The target is a DUF2007 domain-containing protein from an Acidobacteriota bacterium, possibly one domain of a longer chain. Its site is a mostly helical surface that mixes aliphatic and charged side chains. The binder is a nanobody, numbered sequentially rather than by an antibody scheme. All structures and binding changes here are computed, not measured.

Target sequence: MQHDTLVPVFTAGDLSANAEAEVLKALLESAGIPAIIRHTPPTFQRPGGVSLLVLSGDQSDAEELIRDAREEAIEAD

Starting nanobody: QVQLVETGGGLVQAGGSLRLSCAASGNISRYLFTGWFRQAPGKQRELVAAIFVRGNIVYADSVKGRFTISRDNTKGSVYLQMNSLKPEDTAVYYCAAVWLYRDGSSYDYWGRGTQVTVSS

Backbone model:
Amino acid sequence: MQHDTLVPVFTAGDLSANAEAEVLKALLESAGIPAIIRHTPPTFQRPGGVSLLVLSGDQSDAEELIRDAREEAIEAD
Amino acid sequence: QVQLVETGGGLVQAGGSLRLSCAASGNISRYLFTGWFRQAPGKQRELVAAIFVRGNIVYADSVKGRFTISRDNTKGSVYLQMNSLKPEDTAVYYCAAVWLYRDGSSYDYWGRGTQVTVSS
Repeated sequence: MQHDTLVPVFTAGDLSANAEAEVLKALLESAGIPAIIRHTPPTFQRPGGVSLLVLSGDQSDAEELIRDAREEAIEAD
Repeated sequence: QVQLVETGGGLVQAGGSLRLSCAASGNISRYLFTGWFRQAPGKQRELVAAIFVRGNIVYADSVKGRFTISRDNTKGSVYLQMNSLKPEDTAVYYCAAVWLYRDGSSYDYWGRGTQVTVSS
């Protein structure tokens, strides 16, 4: 049996200070979807970033939860 | 420009309660969430609680059952009721919010923080 791979469901640049990633991680975990945050350290050529990762088998459910949360905010505008 | 202002911090004895407030500017429906993070000296900043525009709420495991987040949409304010406080809750508490732009991009906004000190 092949292991699930980790896939990104949210990414942000270094300027985000990662509040969205942390809160989205907590949202996914409250729905039973394990998630981790991976930092890409800054280098000479780029500032770095953050990714929120889930197992590939959870990708569709995780993306749906994130999309639903974001659609409410955008539509209200 | 989004501005977030925290109030309500202070010194309290273990077992006590505090209520933090975060006043947020702008159209509150543009926030994906508003929430609270904390950072103790020498430790990494951690999520405490957040409330999404839809009303979904998330809590850190360490505060479940003791802290309650709430929101007053008419005032644009978010509150953190902290009960049964422990010395390990001592930290600077920051209000944070994520503003969504029409193109789908987002940006994190942070308040200046308010000190909470829980004495044993």

Each mutant carries several edits to the nanobody and is compared with the parent, the best design so far.

Mutant 1 combines F33L, V98R and S105Y. Phe33 in CDR1 touches target Ala19, Glu20 and Val23, Val98 in CDR3 touches Glu20, and Ser105 has no steady partner. The mutant ranks far lower and is discarded. It cannot be placed reliably on the target, so no contacts explain the drop.

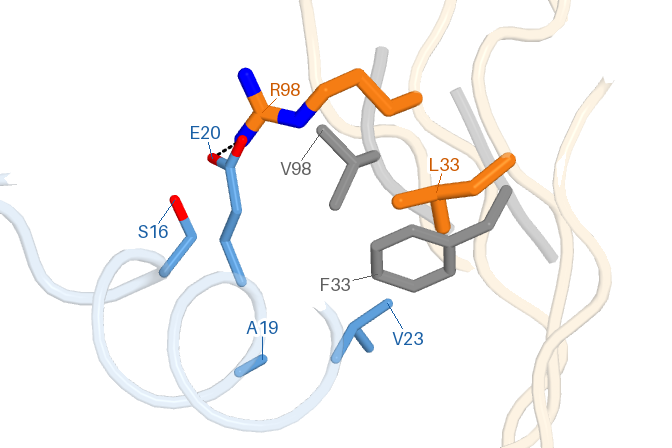
F33L and V98R near target Ala19, Glu20 and Val23, with old side chains gray, new ones orange and target residues blue. Here and below, any dashes link polar atoms that lie close in one sampled model; the text goes by what most predictions agree on, which may be fewer bonds.

Mutant 2 carries S29T, F52Y and S106R. Ser29 touches target Ala76, Phe52 in CDR2 lies against Val23, Leu24, Leu27 and Ala69, and Ser106 hydrogen-bonds to Glu20. The modelled interface deteriorates, and the parent stays. Thr29 leaves the target, and Tyr52 trades Leu27 for Arg70. Arg106 forms a salt bridge with Glu20 but sits near target Arg70, which loses its hydrogen bond to the nanobody's Gly104 backbone. Repulsion may offset the new ion pair.

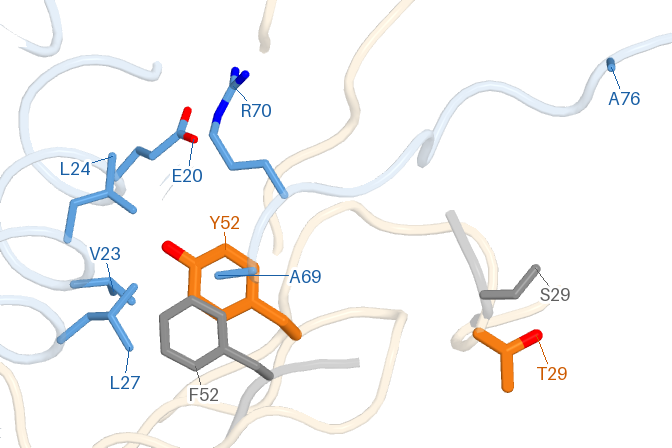
F52Y and S29T with target Val23, Leu27, Arg70 and Ala76.

Mutant 3 pairs N56T with R102S. Asn56 grazes target Leu27, and Arg102 makes no steady contact. The ranking is essentially unchanged, and neither edit is kept. Thr56 also grazes Leu27 and Ser102 stays free, suggesting that both positions are peripheral in this parent.

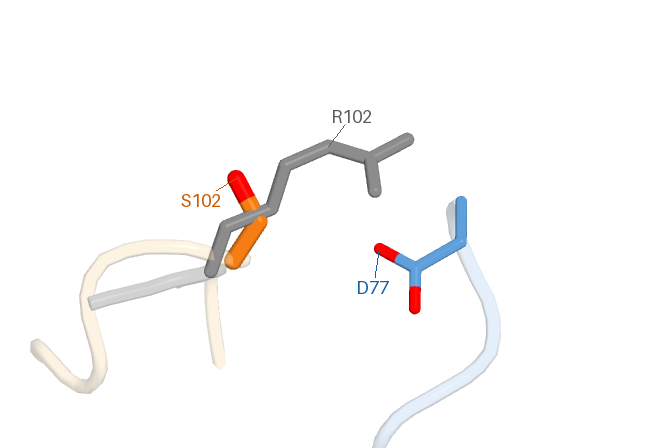
R102S with target Asp77.

In mutant 4 the edits are R54N, V98Q and D108K. Arg54 touches target Asp68 and forms a salt bridge with Glu72, while Val98 touches Glu20. Asp108 contacts Ser16 and Ala19 and hydrogen-bonds to the backbone of Asn18 and Ala19, although it lies near the like-charged Glu20. This mutant is predicted to bind more weakly and is dropped. Gln98 adds a hydrogen bond to Glu20, but Asn54 cannot keep the salt bridge and Lys108 touches only Ala17. The losses may outweigh the gain.

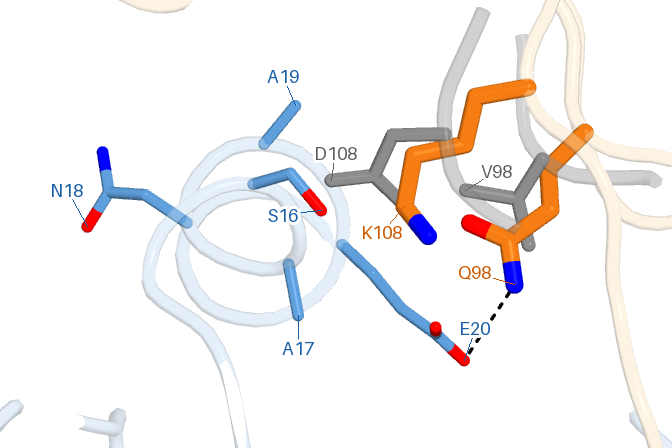
D108K and V98Q beside target Ser16 through Glu20.

Mutant 5 introduces A50V, R54K and L100P. Ala50 touches target Val23, Arg54 pairs with Glu72, and Leu100 rests against Arg70 and Ala73. It underperforms in silico, leaving the parent in place. Val50 still meets Val23, Pro100 shifts to Ile74, and Lys54 touches Glu72 without a salt bridge. Positive charge alone may not suffice at position 54, where arginine offers greater reach.

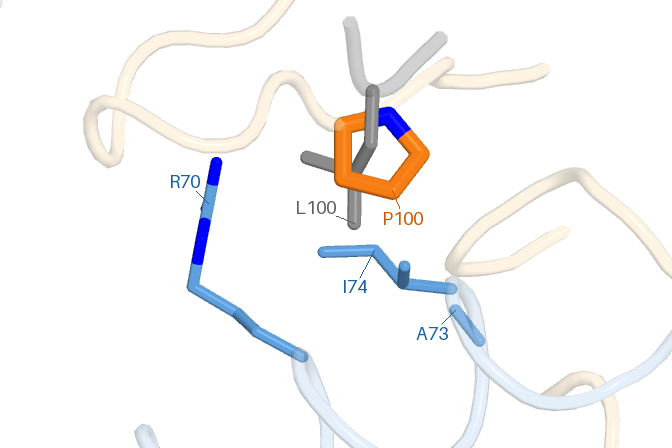
L100P with target Arg70, Ala73 and Ile74.

Mutant 6 has Y31W, L100D and G104I. Tyr31 brushes target Ala73, Leu100 covers Arg70 and Ala73, and the Gly104 backbone hydrogen-bonds to Arg70. Predicted binding is far worse, and the edits are discarded. No dependable pose emerges. Putting a charge in place of leucine, or a branched side chain in place of flexible glycine, could disturb how CDR3 meets the helix.

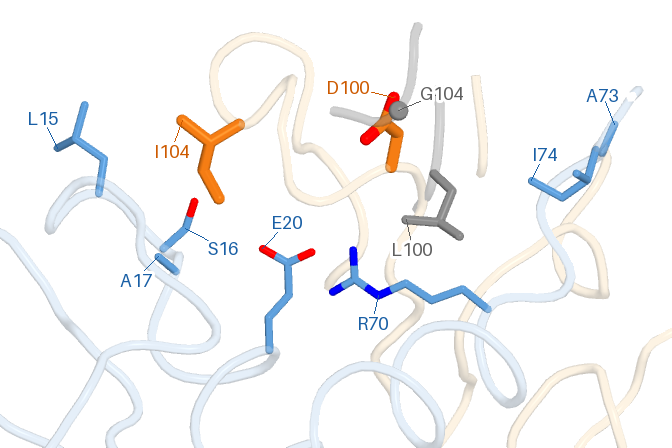
L100D and G104I near target Glu20, Arg70, Ala73 and Ile74.

Mutant 7 combines F52L, V53I and R102K. Phe52 touches target Val23, Leu24, Leu27 and Ala69, Val53 touches Glu72 and Ala73, and Arg102 is free. It ranks level with the parent, which is retained. Leu52 holds Val23 and Leu27, Ile53 keeps valine's partners, and Lys102 skims Ile74 and Asp77. A sizeable aliphatic group apparently can stand in for the ring at position 52.

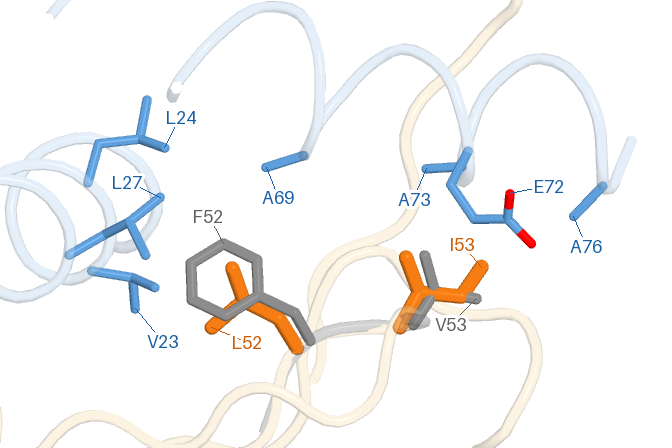
F52L and V53I against target Val23, Leu27, Glu72 and Ala73.

Mutant 8 carries V58Q, V98L and S106K. Val58 lies against target Ala26 and Leu27, Val98 touches Glu20, and Ser106 hydrogen-bonds to Glu20. It ranks much lower and is set aside. The pose is too uncertain to show a cause, though glutamine may suit the nonpolar patch poorly, and lysine could meet the same repulsion from target Arg70 proposed for Arg106.

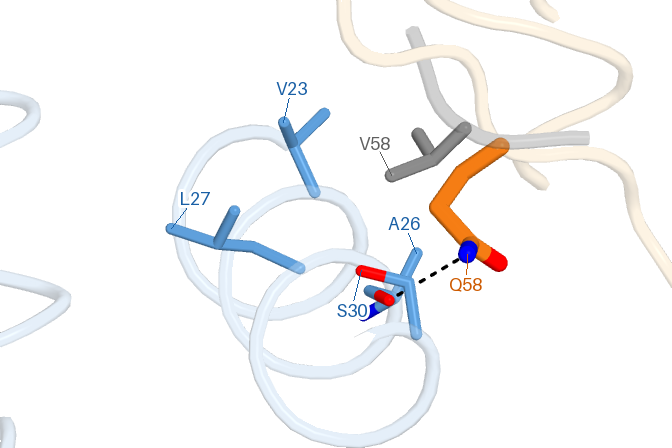
V58Q near target Val23, Ala26, Leu27 and Ser30.

Mutant 9 brings together F33Y, I57T and V98Q. Phe33 touches target Ala19, Glu20 and Val23, Ile57 has no steady partner, and Val98 touches Glu20. The modelled interface improves, and this mutant becomes the parent. Tyr33 keeps only Val23, Thr57 stays free, and Gln98 hydrogen-bonds to Glu20, while framework Leu47 gains a backbone hydrogen bond to target Glu22. An amide plausibly suits the carboxylate better than valine does. Mutant 4 also had V98Q, but here nanobody Arg54 and Asp108 are left unedited.

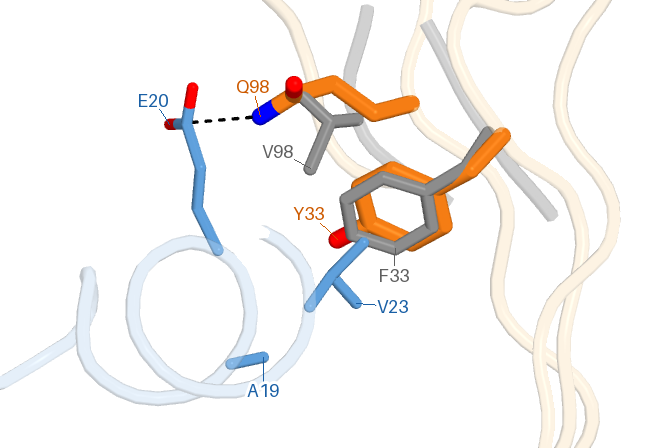
F33Y and V98Q with target Ala19, Glu20 and Val23.

Mutant 10 pairs L32Y with Y107N. Leu32 contacts target Ala69, Arg70 and Ala73, whereas Tyr107 has no steady contact. It is predicted to bind more tightly, and both edits are carried forward. Tyr32 keeps leucine's partners and Asn107 stays free. Elsewhere, nanobody Tyr33 reaches target Glu20 and Arg102 reaches Ile74. The broader ring at position 32 may cover the helix better, although its effect is not isolated.

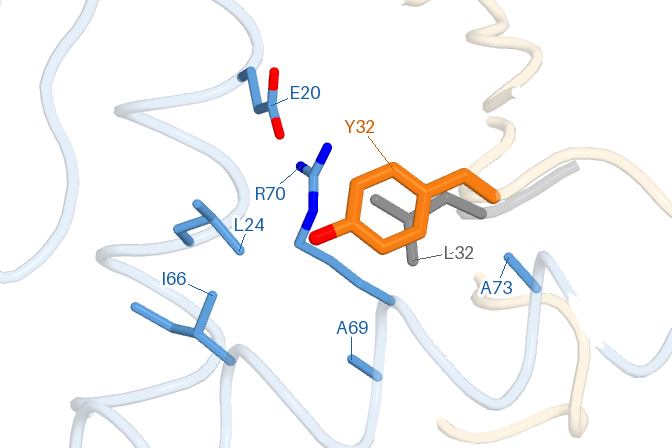
L32Y with target Glu20, Ala69, Arg70 and Ala73.

Mutant 11 makes the edits Y33M, V58L and Q98N. Tyr33 touches target Glu20 and Val23, Val58 touches Ala26 and Leu27, and Gln98 hydrogen-bonds to Glu20. The mutant ranks lower and is not kept. Met33 adds Ala19 and Leu58 keeps valine's partners, but Asn98 touches Glu20 without the hydrogen bond, perhaps because it is one methylene shorter. Nanobody Leu47 also loses target Glu22. New polar links from Ser106 to target Glu20 and from Arg102 to Asp77 apparently do not compensate.

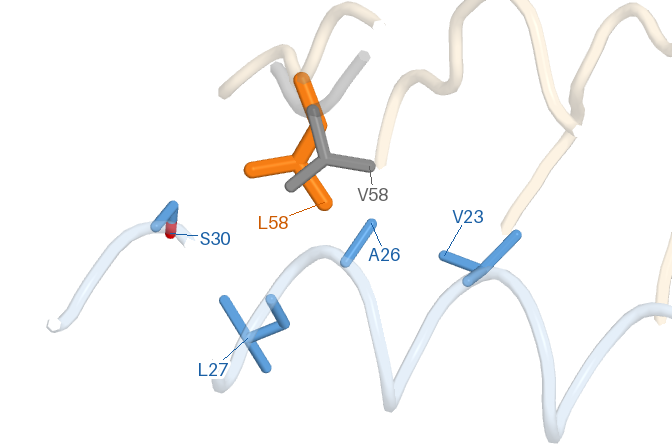
V58L with target Val23, Ala26, Leu27 and Ser30.

Mutant 12 contains Y32R, F52V and Y101I. Tyr32 lies over target Ala69, Arg70 and Ala73, Phe52 touches Val23, Leu27 and Ala69, and Tyr101 grazes Ile74. The modelled interface deteriorates sharply, so the parent stands. Arg32 forms a salt bridge with Glu20 but lies against the like-charged Arg70 and leaves both alanines. Val52 only skims Val23, and Ile101 is free. Valine seems too small for a patch that leucine could still cover.

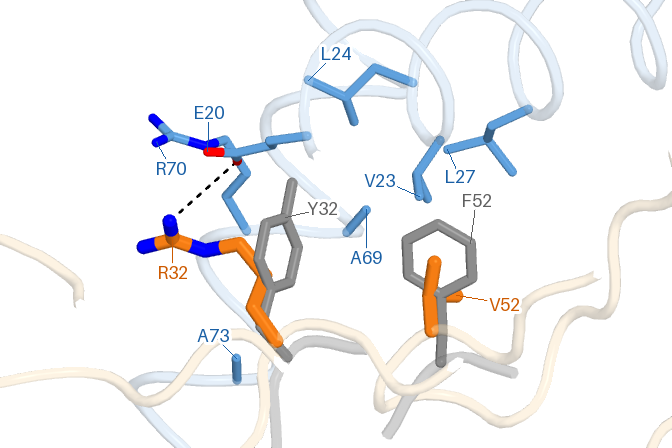
Y32R and F52V with target Glu20, Val23, Leu27 and Arg70.

Mutant 13 combines Y31F, W99E and D108I. In this parent, none of the three replaced residues contacts the target steadily, including Asp108. The mutant outperforms in silico and becomes the parent. Phe31 and Glu99 remain free, and Ile108 just brushes target Ala19. Nanobody Tyr32, however, gains a hydrogen bond to target Glu20, and Gln98 sits more snugly against that residue. The benefit may be indirect, through loop positioning or removal of an acid near Glu20, and the contacts do not show which edit is responsible.

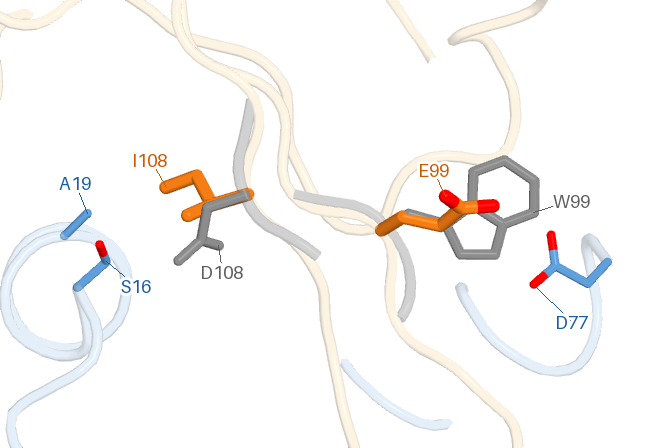
D108I and W99E with target Ser16, Ala19 and Asp77.

Mutant 14 carries Y33H, F52Y and V58G. Tyr33 touches target Val23, Phe52 touches Val23, Leu27 and Ala69, and Val58 touches Ala26 and Leu27. It is predicted to bind far more weakly and is dropped. His33 keeps Val23, and Tyr52 hydrogen-bonds to the backbone of Val23 and Leu27 but leaves Ala69. Gly58 scarcely reaches Ala26, and nanobody Tyr32 loses its hydrogen bond to target Glu20. The new polar contacts probably cannot repay the lost nonpolar cover.

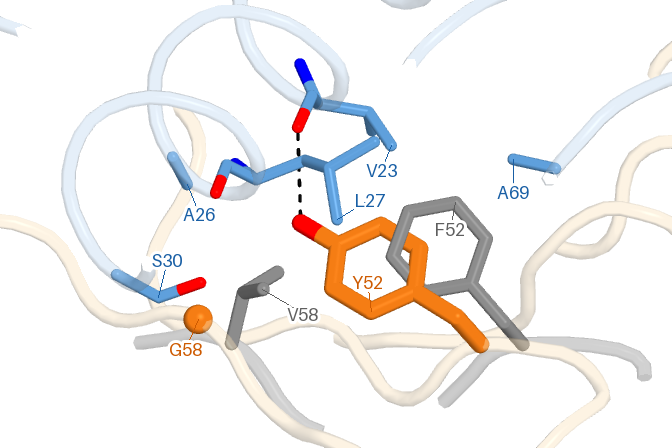
F52Y and V58G with target Val23, Ala26, Leu27 and Ala69.

Mutant 15 has Y32R, F52T and R54Y. Tyr32 hydrogen-bonds to target Glu20 and covers Ala69, Arg70 and Ala73, Phe52 touches Val23, Leu27 and Ala69, and Arg54 pairs with Glu72. It ranks far below the parent, which stays. No trustworthy pose is found, but the edits plausibly repeat earlier liabilities: a cation beside target Arg70, a small residue at position 52 and no charge to pair with Glu72.

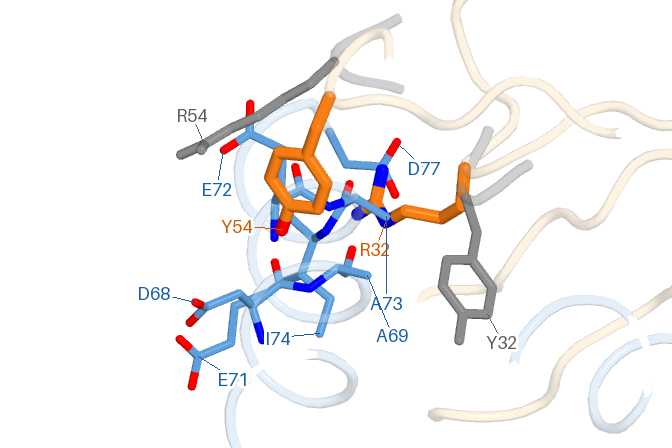
Y32R and R54Y, laid onto the parent's pose, near target Asp68, Ala69, Glu72 and Ala73.

Mutant 16 introduces Y32F, R54I and V58L. Tyr32 hydrogen-bonds to target Glu20 while covering Ala69, Arg70 and Ala73, Arg54 forms its salt bridge with Glu72, and Val58 touches Ala26 and Leu27. The mutant underperforms badly in silico and is discarded. Phe32 keeps the helix contacts and adds Leu24 but has no hydroxyl for Glu20. Ile54 touches Glu72 without an ion pair, and Leu58 keeps valine's partners. Losing both polar links is a likely cause.

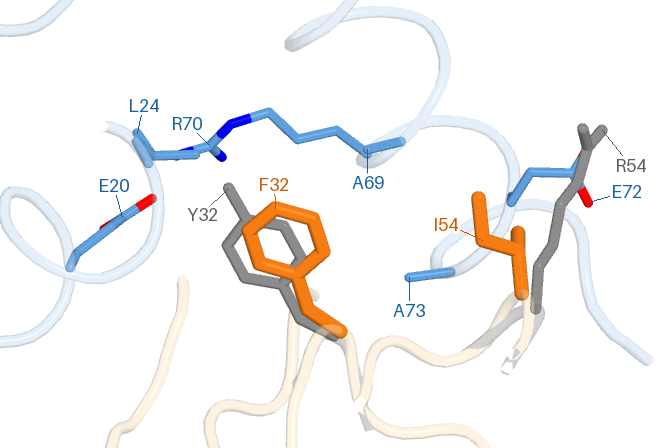
Y32F and R54I with target Glu20, Leu24, Arg70 and Glu72.

The best design overall is mutant 13, which carries Y31F, L32Y, F33Y, I57T, V98Q, W99E, Y107N and D108I. It is predicted to bind far better than the starting nanobody, and its interface is modelled with confidence.

Final nanobody: QVQLVETGGGLVQAGGSLRLSCAASGNISRFYYTGWFRQAPGKQRELVAAIFVRGNTVYADSVKGRFTISRDNTKGSVYLQMNSLKPEDTAVYYCAAQELYRDGSSNIYWGRGTQVTVSS

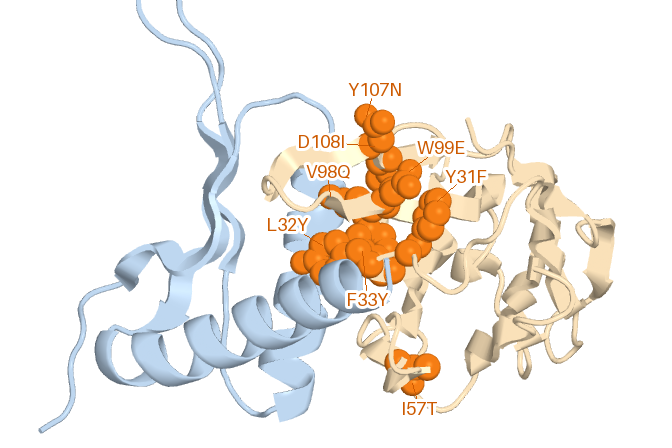
The whole final complex, with the target pale blue, the nanobody pale orange and side chains that differ from the start as orange spheres.

Although no edit was tested alone, the predictions favor nonpolar cover over target Val23, Ala26, Leu27 and Ala69, with polar partners for the surrounding charges. On the nanobody, that means a large nonpolar side chain at position 52 (phenylalanine, or possibly leucine), valine at 58, and tyrosine at 33 beside Ala50 and Leu47. Target Glu20 is best served by neutral hydrogen-bond donors with enough reach, namely Gln98 and Tyr32, whose ring also covers Ala69, Arg70 and Ala73. Nanobody Arg54 and Arg30 supply salt bridges to target Glu72 and Asp77, while Leu100 and the Gly104 backbone hold target Arg70.

The predictions disfavor positive charge at nanobody positions 32 and 106, where a partner for target Glu20 also comes close to Arg70. They likewise disfavor small or hydroxyl-bearing residues at 52, and every mutant that replaces Arg54, Val58 or Leu100 ranks lower.